Client: The target is a helix-turn-helix domain-containing protein from Alistipes.

Target sequence: MKPRSPKRVNNSLTSAVAWKLKQLRVAKGFSQEYVKENTGVNIQRSESSTTTVSLITLDILCKFYGTSLKEFFNELDIE

Starting antibody Fv: VH: EVQLVESGGGLVQPGGSLRLSCAASGFTFSKYIMNWVRQAPGKGLEWVANIIPGDNKTYYVDSVRGRFTISRDNAKNSLYLQMNSLRAEDTAVYYCARLDGFTLFSPDNYFHYWGQGTLVTVSS VL: DIQMTQSPSTLSASVGDRVTITCRASQSIFSNLAWYQQKPRKAPKLLIYKASSLQSGVPSRFSGSGSGTEFTLTISSLQPDDFATYYCQQYFIIPYTFGGGTKVEIK

Predicted starting complex, target first:
Amino acid sequence: MKPRSPKRVNNSLTSAVAWKLKQLRVAKGFSQEYVKENTGVNIQRSESSTTTVSLITLDILCKFYGTSLKEFFNELDIE
Amino acid sequence: EVQLVESGGGLVQPGGSLRLSCAASGFTFSKYIMNWVRQAPGKGLEWVANIIPGDNKTYYVDSVRGRFTISRDNAKNSLYLQMNSLRAEDTAVYYCARLDGFTLFSPDNYFHYWGQGTLVTVSS
Amino acid sequence: DIQMTQSPSTLSASVGDRVTITCRASQSIFSNLAWYQQKPRKAPKLLIYKASSLQSGVPSRFSGSGSGTEFTLTISSLQPDDFATYYCQQYFIIPYTFGGGTKVEIK
């Protein structure tokens, strides 16, 4: 018998993803409001180190920033 | 039909000021990132500044930061460039340009719509 | 900032020639590149976006290729209307930057 976890979390991964999303947005010169209006994504939440981002949301944002999901993870500083 | 019409260019002395305007029509002006791009006589194109819709955040090329101010008036569908402390190297045709091409499927950021340009000459 | 190096700066050609213009970015811009045509005293006209996508209304003799740091604009058979100056532009990160231009002149 093994206990069930209430929720799966990985704060190191979540922080790295949030940081990289912010760097991509700032490099484009986009505001958070601009990204929200044009993608429907709550970008403030996605750039928070406490929020898990779905793969679909991540794919939308990467494409919006002119890159790809593949390149996003290739450049992500995680182990 | 999208139209962008610049005005306010002219001859000004070094250290002087000038205000450029761009009248926009044919689209929902308040939803677009608007830009100024300049071209010195016989030279290439240089992006100068933009302004983000909504919160009106602004960005400038280093050579004009602190001297130029981009602004917009959504009620008048107008873009402005206030140019202070003008230098001879600011002499150029100034174009108003709309940043286009973004969709969820192909979010590109290029300039399809340009005004005709307005000439600024900074000379003693 | 991303530097865009465009070559040649001037190119002499005859009607019917195949013309190739190159553009190099100082770091990867993936496919975030546009090509513009400009005639004297006119605003630039968009030809190609996303490195290889032809803008609506642009003749099919224009084509773009490349990704990463190396890009090419090709005119397969030069026409009289094609004598102009051509610019590449990166739009991956601000400040947006243009190549120095290529003037295509009549031989």

Consultant: Every structure and binding effect we discuss is a computational prediction, not a measurement.

Client: Numbering each chain sequentially, is there any binding penalty from VL Y96→W?

Consultant: None is predicted, and no bonus either. In CDR-L3, tyrosine only grazes target K28, whereas the broader tryptophan rests against it. VH I52 also gains contact with target F30, but the VL F92 backbone loses its hydrogen bond to target K28. These changes may cancel, and Y96 stays.

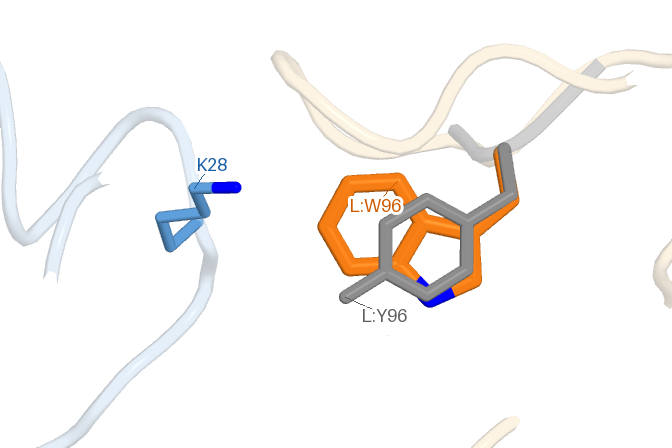
VL Y96→W beside target K28, with the old side chain gray, the new one orange and the target blue. Dashes in these pictures mark polar contacts in a single prediction; a bond that most other predictions lack is treated as absent in the text.

Client: Which direction does binding move with VH I52→S?

Consultant: Nowhere; the prediction stays about flat. This CDR-H2 isoleucine lies against target Y34, while the small serine merely brushes target G29 and S31. New packing elsewhere may compensate: VH D55, K57 and N109 meet target E33, S31 and F30, respectively. The working design keeps I52.

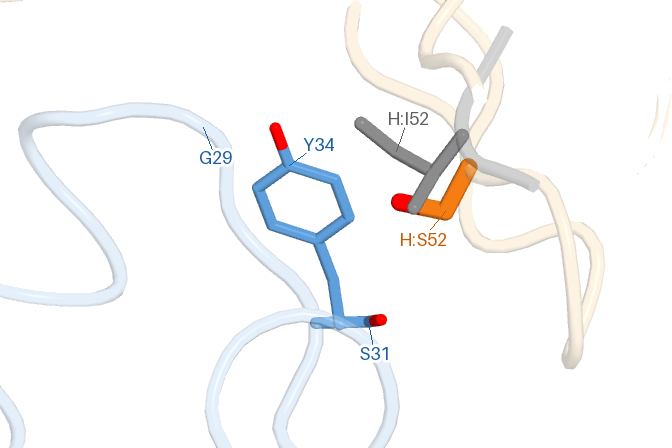
VH I52→S with target G29, S31 and Y34.

Client: Is the mutant with VH I52→F and VH P107→A worse at binding than the working design?

Consultant: Yes, far worse by prediction. Beforehand, I52 contacts target Y34, and P107 in CDR-H3 contacts target K63 and F64. The mutant has no reliable placement, so I can't describe new contacts. Phenylalanine might crowd the site, or losing proline might loosen the loop. Neither replacement is kept.

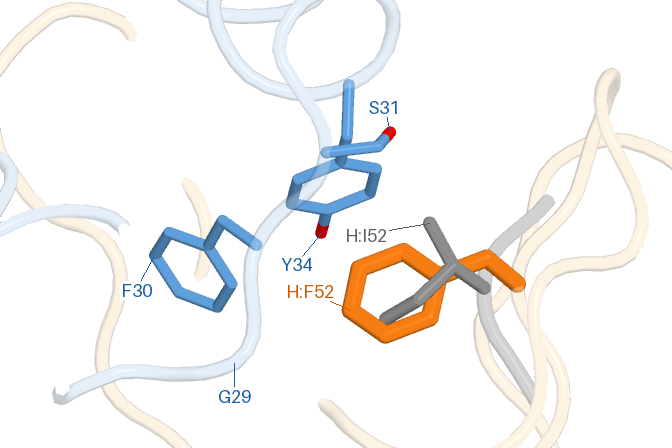
VH I52→F with target G29, F30, S31 and Y34.

Client: Does VH I33→W carry a binding penalty?

Consultant: Yes, a large predicted one. I33, in CDR-H1, nestles against the rings of target F30 and Y34. With tryptophan, the bound arrangement becomes uncertain. Both side chains are hydrophobic, so excess bulk is a plausible cause. I33 stays.

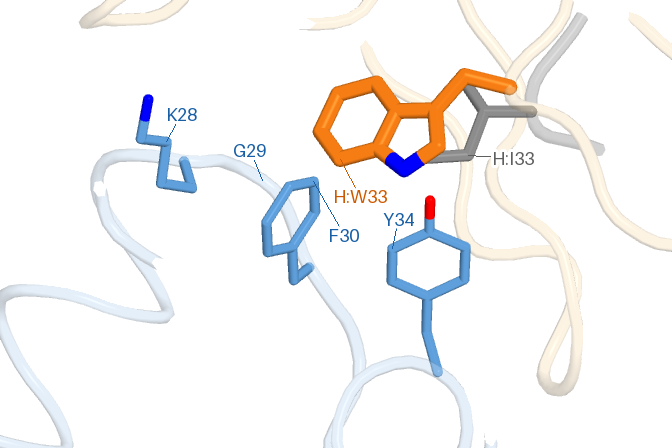
VH I33→W, overlaid on the earlier design's pose, with target K28, G29, F30 and Y34.

Client: Which way does binding go with VL N32→V?

Consultant: Downward, in the model. This CDR-L1 asparagine touches target G66 and hydrogen-bonds to its backbone. Valine keeps the touch, but its side chain cannot make the bond, which probably contributes to the decline. VH F102 also loses target Y34, and VH P107 loses target K63 and F64. N32 is retained.

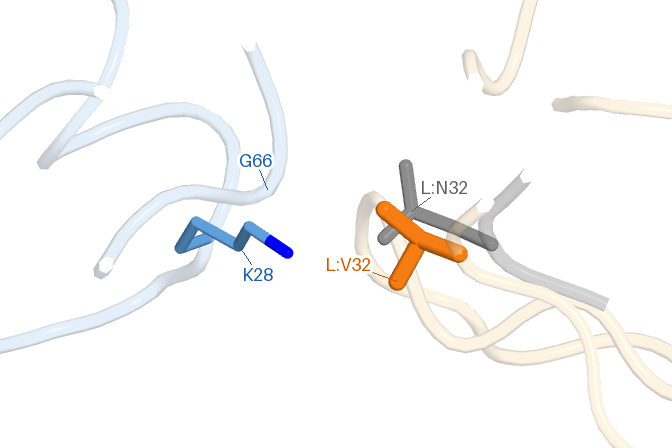
VL N32→V with target K28 and G66.

Client: Does the mutant combining VH D55→T and VL I94→T bind worse than the working design?

Consultant: Yes, it's predicted to be much worse. D55 in CDR-H2 makes a backbone hydrogen bond to target E33, despite their like charges. I94 in CDR-L3 bonds backbone to backbone with target A27 and lies along target K28 and G29. The double mutant gives no dependable pose, so any benefit from easing the charge repulsion is hidden, and neither replacement can be blamed alone. Both are dropped.

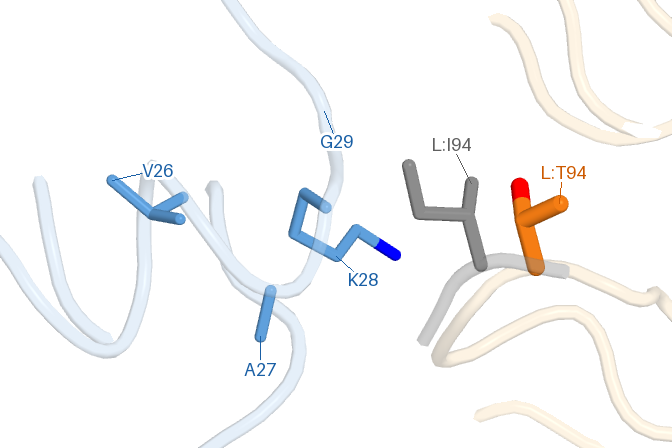
VL I94→T with target V26, A27, K28 and G29.

Client: Any cost to binding from VH L104→H?

Consultant: None is expected, nor any gain. The CDR-H3 leucine sits against target T39 and I60, while the more polar histidine only skims target N38 and T39. That hydrophobic contact seems to contribute little. L104 remains.

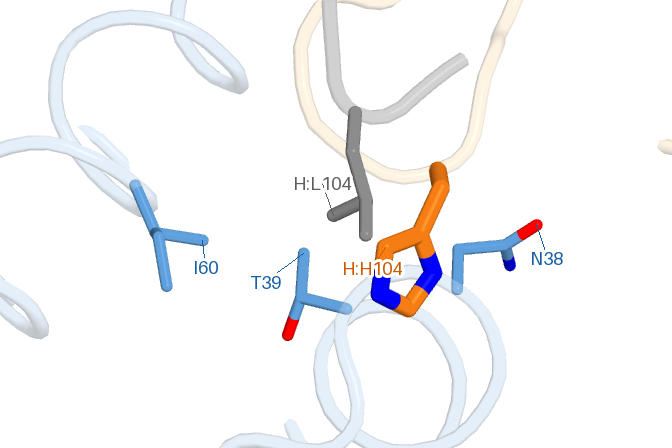
VH L104→H with target N38, T39 and I60.

Client: Where does VH I52→K take binding?

Consultant: Steeply downward, by prediction. Isoleucine's contact with target Y34 gives way to a complex that can't be placed with confidence. Since serine is tolerated here, losing that contact is unlikely to be the whole reason; a long, charged side chain may be hard to accommodate. I52 stays.

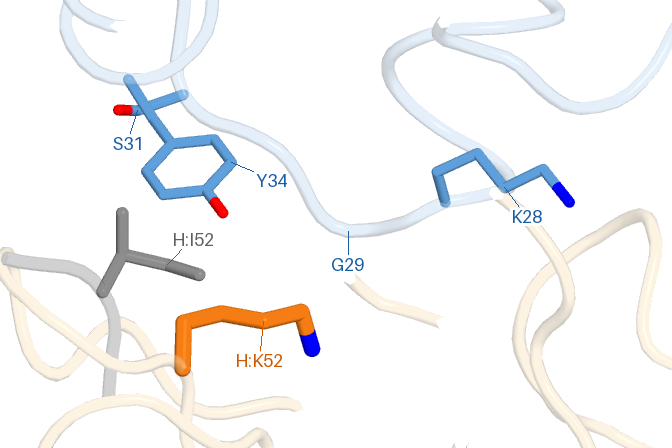
VH I52→K with target K28, G29, S31 and Y34.

Client: Is the VL Y91→W mutant a weaker binder than the working design?

Consultant: No, they're comparable in the model. This CDR-L3 position hydrogen-bonds to target K28 through its backbone with either ring, which may explain the indifference. Neighboring VL F92 loses its own backbone bond to that lysine without evident cost. Y91 is kept.

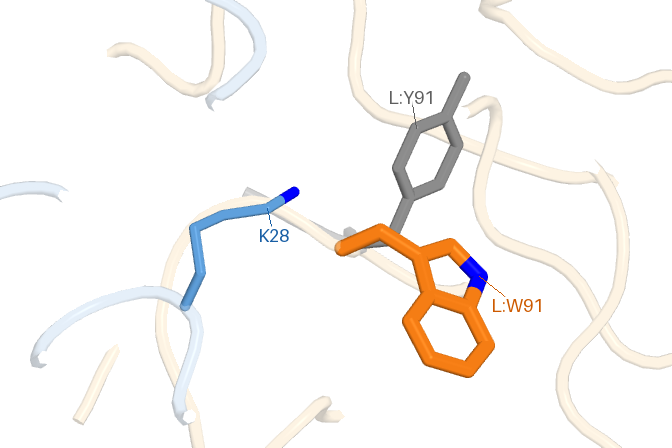
VL Y91→W beside target K28.

Client: Any binding penalty from VL F30→I?

Consultant: None; it's a predicted bonus. In CDR-L1, phenylalanine contacts target T67 and E71, while isoleucine keeps only T67. VH F102 also loses target Y34, VH P107 loses target K63, and VL F92 loses its bond to target K28. A smaller, branched side chain may fit more comfortably, but these losses don't explain the gain. VL I30 enters the working design.

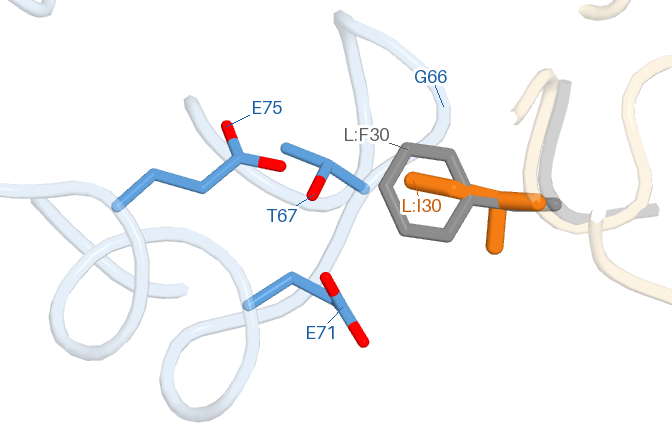
VL F30→I with target G66, T67, E71 and E75.

Client: Which direction does binding move with VL I94→E?

Consultant: Far downward, as computed. Isoleucine covers target K28 and G29 while its backbone bonds to target A27; the glutamate mutant has no trustworthy pose. An acid near a lysine can look attractive, but it may trade close packing for a costly, partly buried charge. I94 stays.

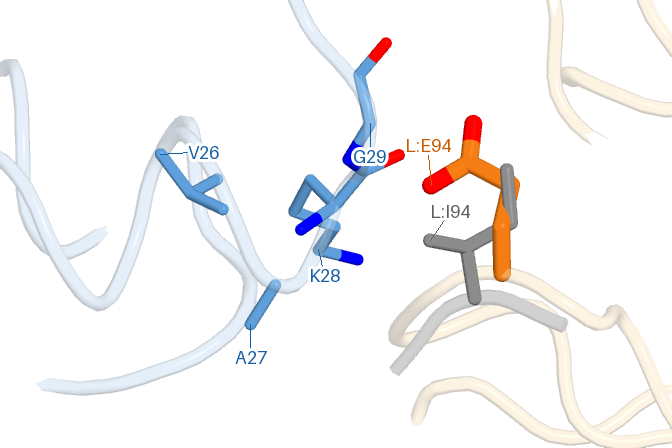
VL I94→E, overlaid on the earlier design's pose, with target V26, A27, K28 and G29.

Client: Is the mutant with VH G101→H and VL Y96→W worse at binding than the working design?

Consultant: No, it's predicted to be better. G101 in CDR-H3 has no consistent target contact, whereas histidine lightly touches target Y34 and N38. VL Y96, which in the working design hydrogen-bonds to the backbone of target K28, becomes a tryptophan pressed against that residue. VH F102 and P107 regain target F64 and K63, respectively.

Tryptophan alone makes little difference in the starting design, which hints at a role for histidine, but VL position 30 differs too. The credit belongs to the pair, and both carry forward.

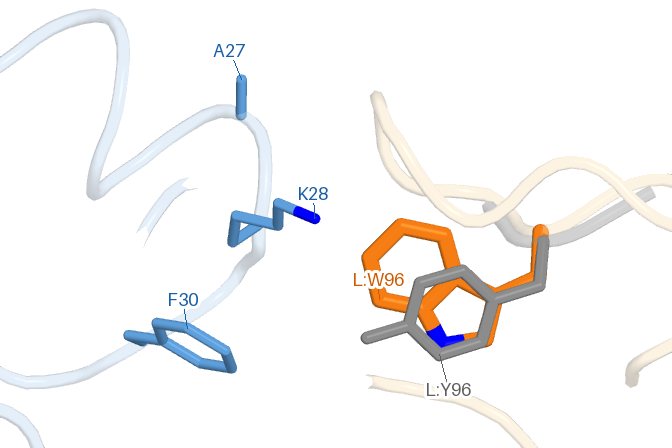
VL Y96→W with target A27, K28 and F30.

Client: Does binding pay a price for VH Y59→N?

Consultant: No, the model shows a gain. The CDR-H2 tyrosine rests on target G29; asparagine keeps that contact and adds a hydrogen bond to the glycine's backbone. VH K57 now bonds to that backbone too, and lies against target F30 and S31. A short amide appears to suit this loop well enough to outweigh VH F102 and P107 losing their contacts around target K63 and F64. N59 joins the working design.

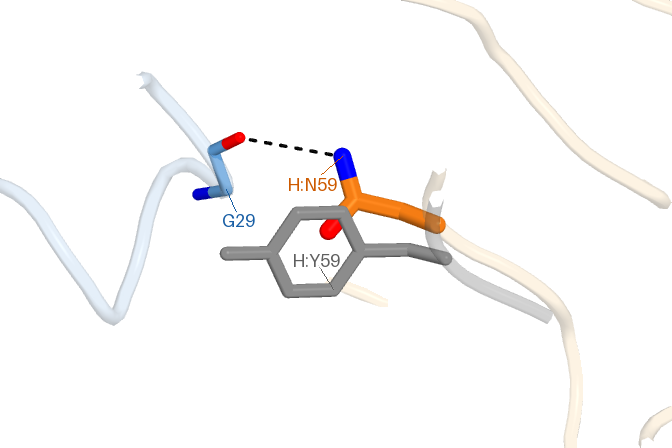
VH Y59→N beside target G29.

Client: Which way does VH L104→N shift binding?

Consultant: Neither way; it's predicted to stay about level. Leucine now contacts target I60, while asparagine finds no lasting partner. The VH D55 backbone bond to target E33 and the packing of VH H101 against target Y34 also disappear. Leucine again looks dispensable, but without a gain it stays.

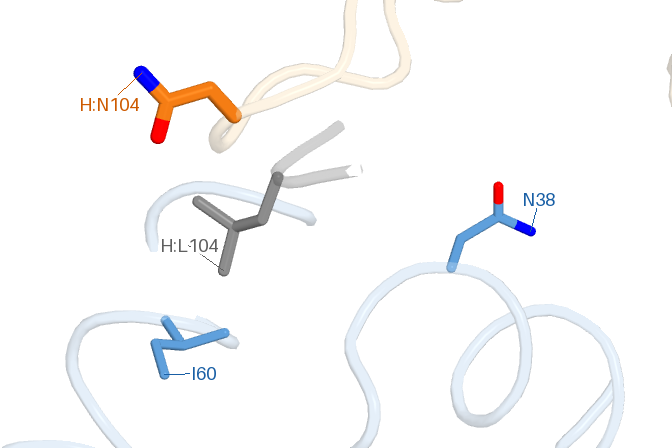
VH L104→N with target N38 and I60.

Client: Is the mutant carrying VH K57→N and VL W96→D a poorer binder than the working design?

Consultant: Yes, poorer by prediction. In CDR-H2, asparagine preserves lysine's bond to the target G29 backbone but gives up its packing along target G29, F30 and S31. Aspartate loses tryptophan's contact with target K28 and forms no steady salt bridge. VH H101 loses target Y34 and VH D55 its bond to target E33, though VH P107 gains target F30 and F64. The shorter side chains may cover too little surface, but their effects can't be separated. Neither is adopted.

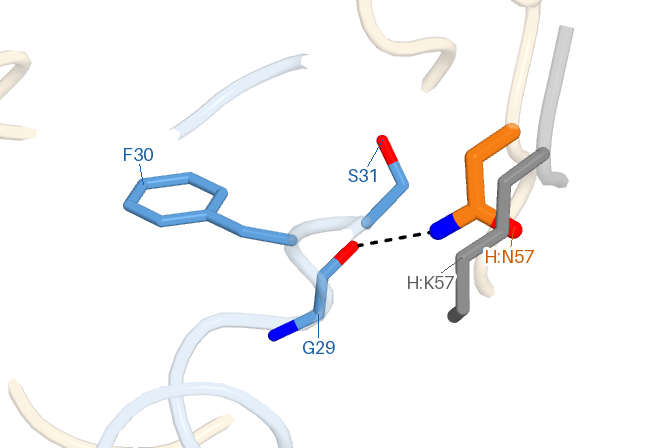
VH K57→N with target G29, F30 and S31.

Client: Any binding penalty from VH L104→F?

Consultant: None computed, and no bonus either. Phenylalanine gives up leucine's contact with target I60 without settling elsewhere. VH H101 again loses target Y34, and VH D55 its bond to target E33. Extra hydrophobic bulk apparently buys nothing here, so L104 stays.

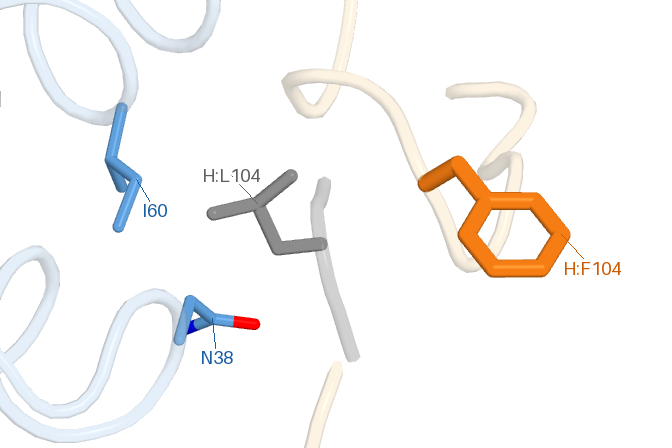
VH L104→F with target N38 and I60.

Client: Which design comes out best overall?

Consultant: The one with VH Y59→N and G101→H plus VL F30→I and Y96→W. Its predicted binding is far better than the starting design's, and its interface is confidently modelled.

Final sequence: VH: EVQLVESGGGLVQPGGSLRLSCAASGFTFSKYIMNWVRQAPGKGLEWVANIIPGDNKTNYVDSVRGRFTISRDNAKNSLYLQMNSLRAEDTAVYYCARLDHFTLFSPDNYFHYWGQGTLVTVSS VL: DIQMTQSPSTLSASVGDRVTITCRASQSIISNLAWYQQKPRKAPKLLIYKASSLQSGVPSRFSGSGSGTEFTLTISSLQPDDFATYYCQQYFIIPWTFGGGTKVEIK

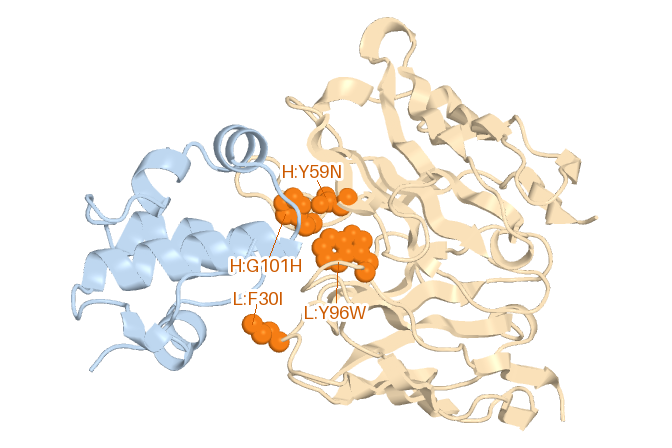
The whole final complex, with the target pale blue, the binder pale orange and side chains that differ from the start as orange spheres.

Client: What does this target want from a binder?

Consultant: The predictions favor close packing and backbone hydrogen bonds along target A27 to S31. That means hydrophobic VL I94, aromatic VL W96, a short amide at VH N59 and the long VH K57, with the VL Y91 backbone bonding to target K28.

Target Y34 is met by compact, nonpolar VH I33, I52 and P53. In the final design, VH H101 also hydrogen-bonds to it and sits against target F30, Y34 and F64. Target G66 is best served by a hydrogen-bonding side chain, VL N32, while nearby VL I30, which ends up touching both target T67 and E71, is preferred over phenylalanine.

The predictions argue against tryptophan at VH 33, lysine at VH 52, valine at VL 32 and glutamate at VL 94, and against shortening VH K57 and VL W96 together. VH 104 accepts varied side chains without predicted gain, so preserving the fit around target K28, G29 and Y34 appears to matter more.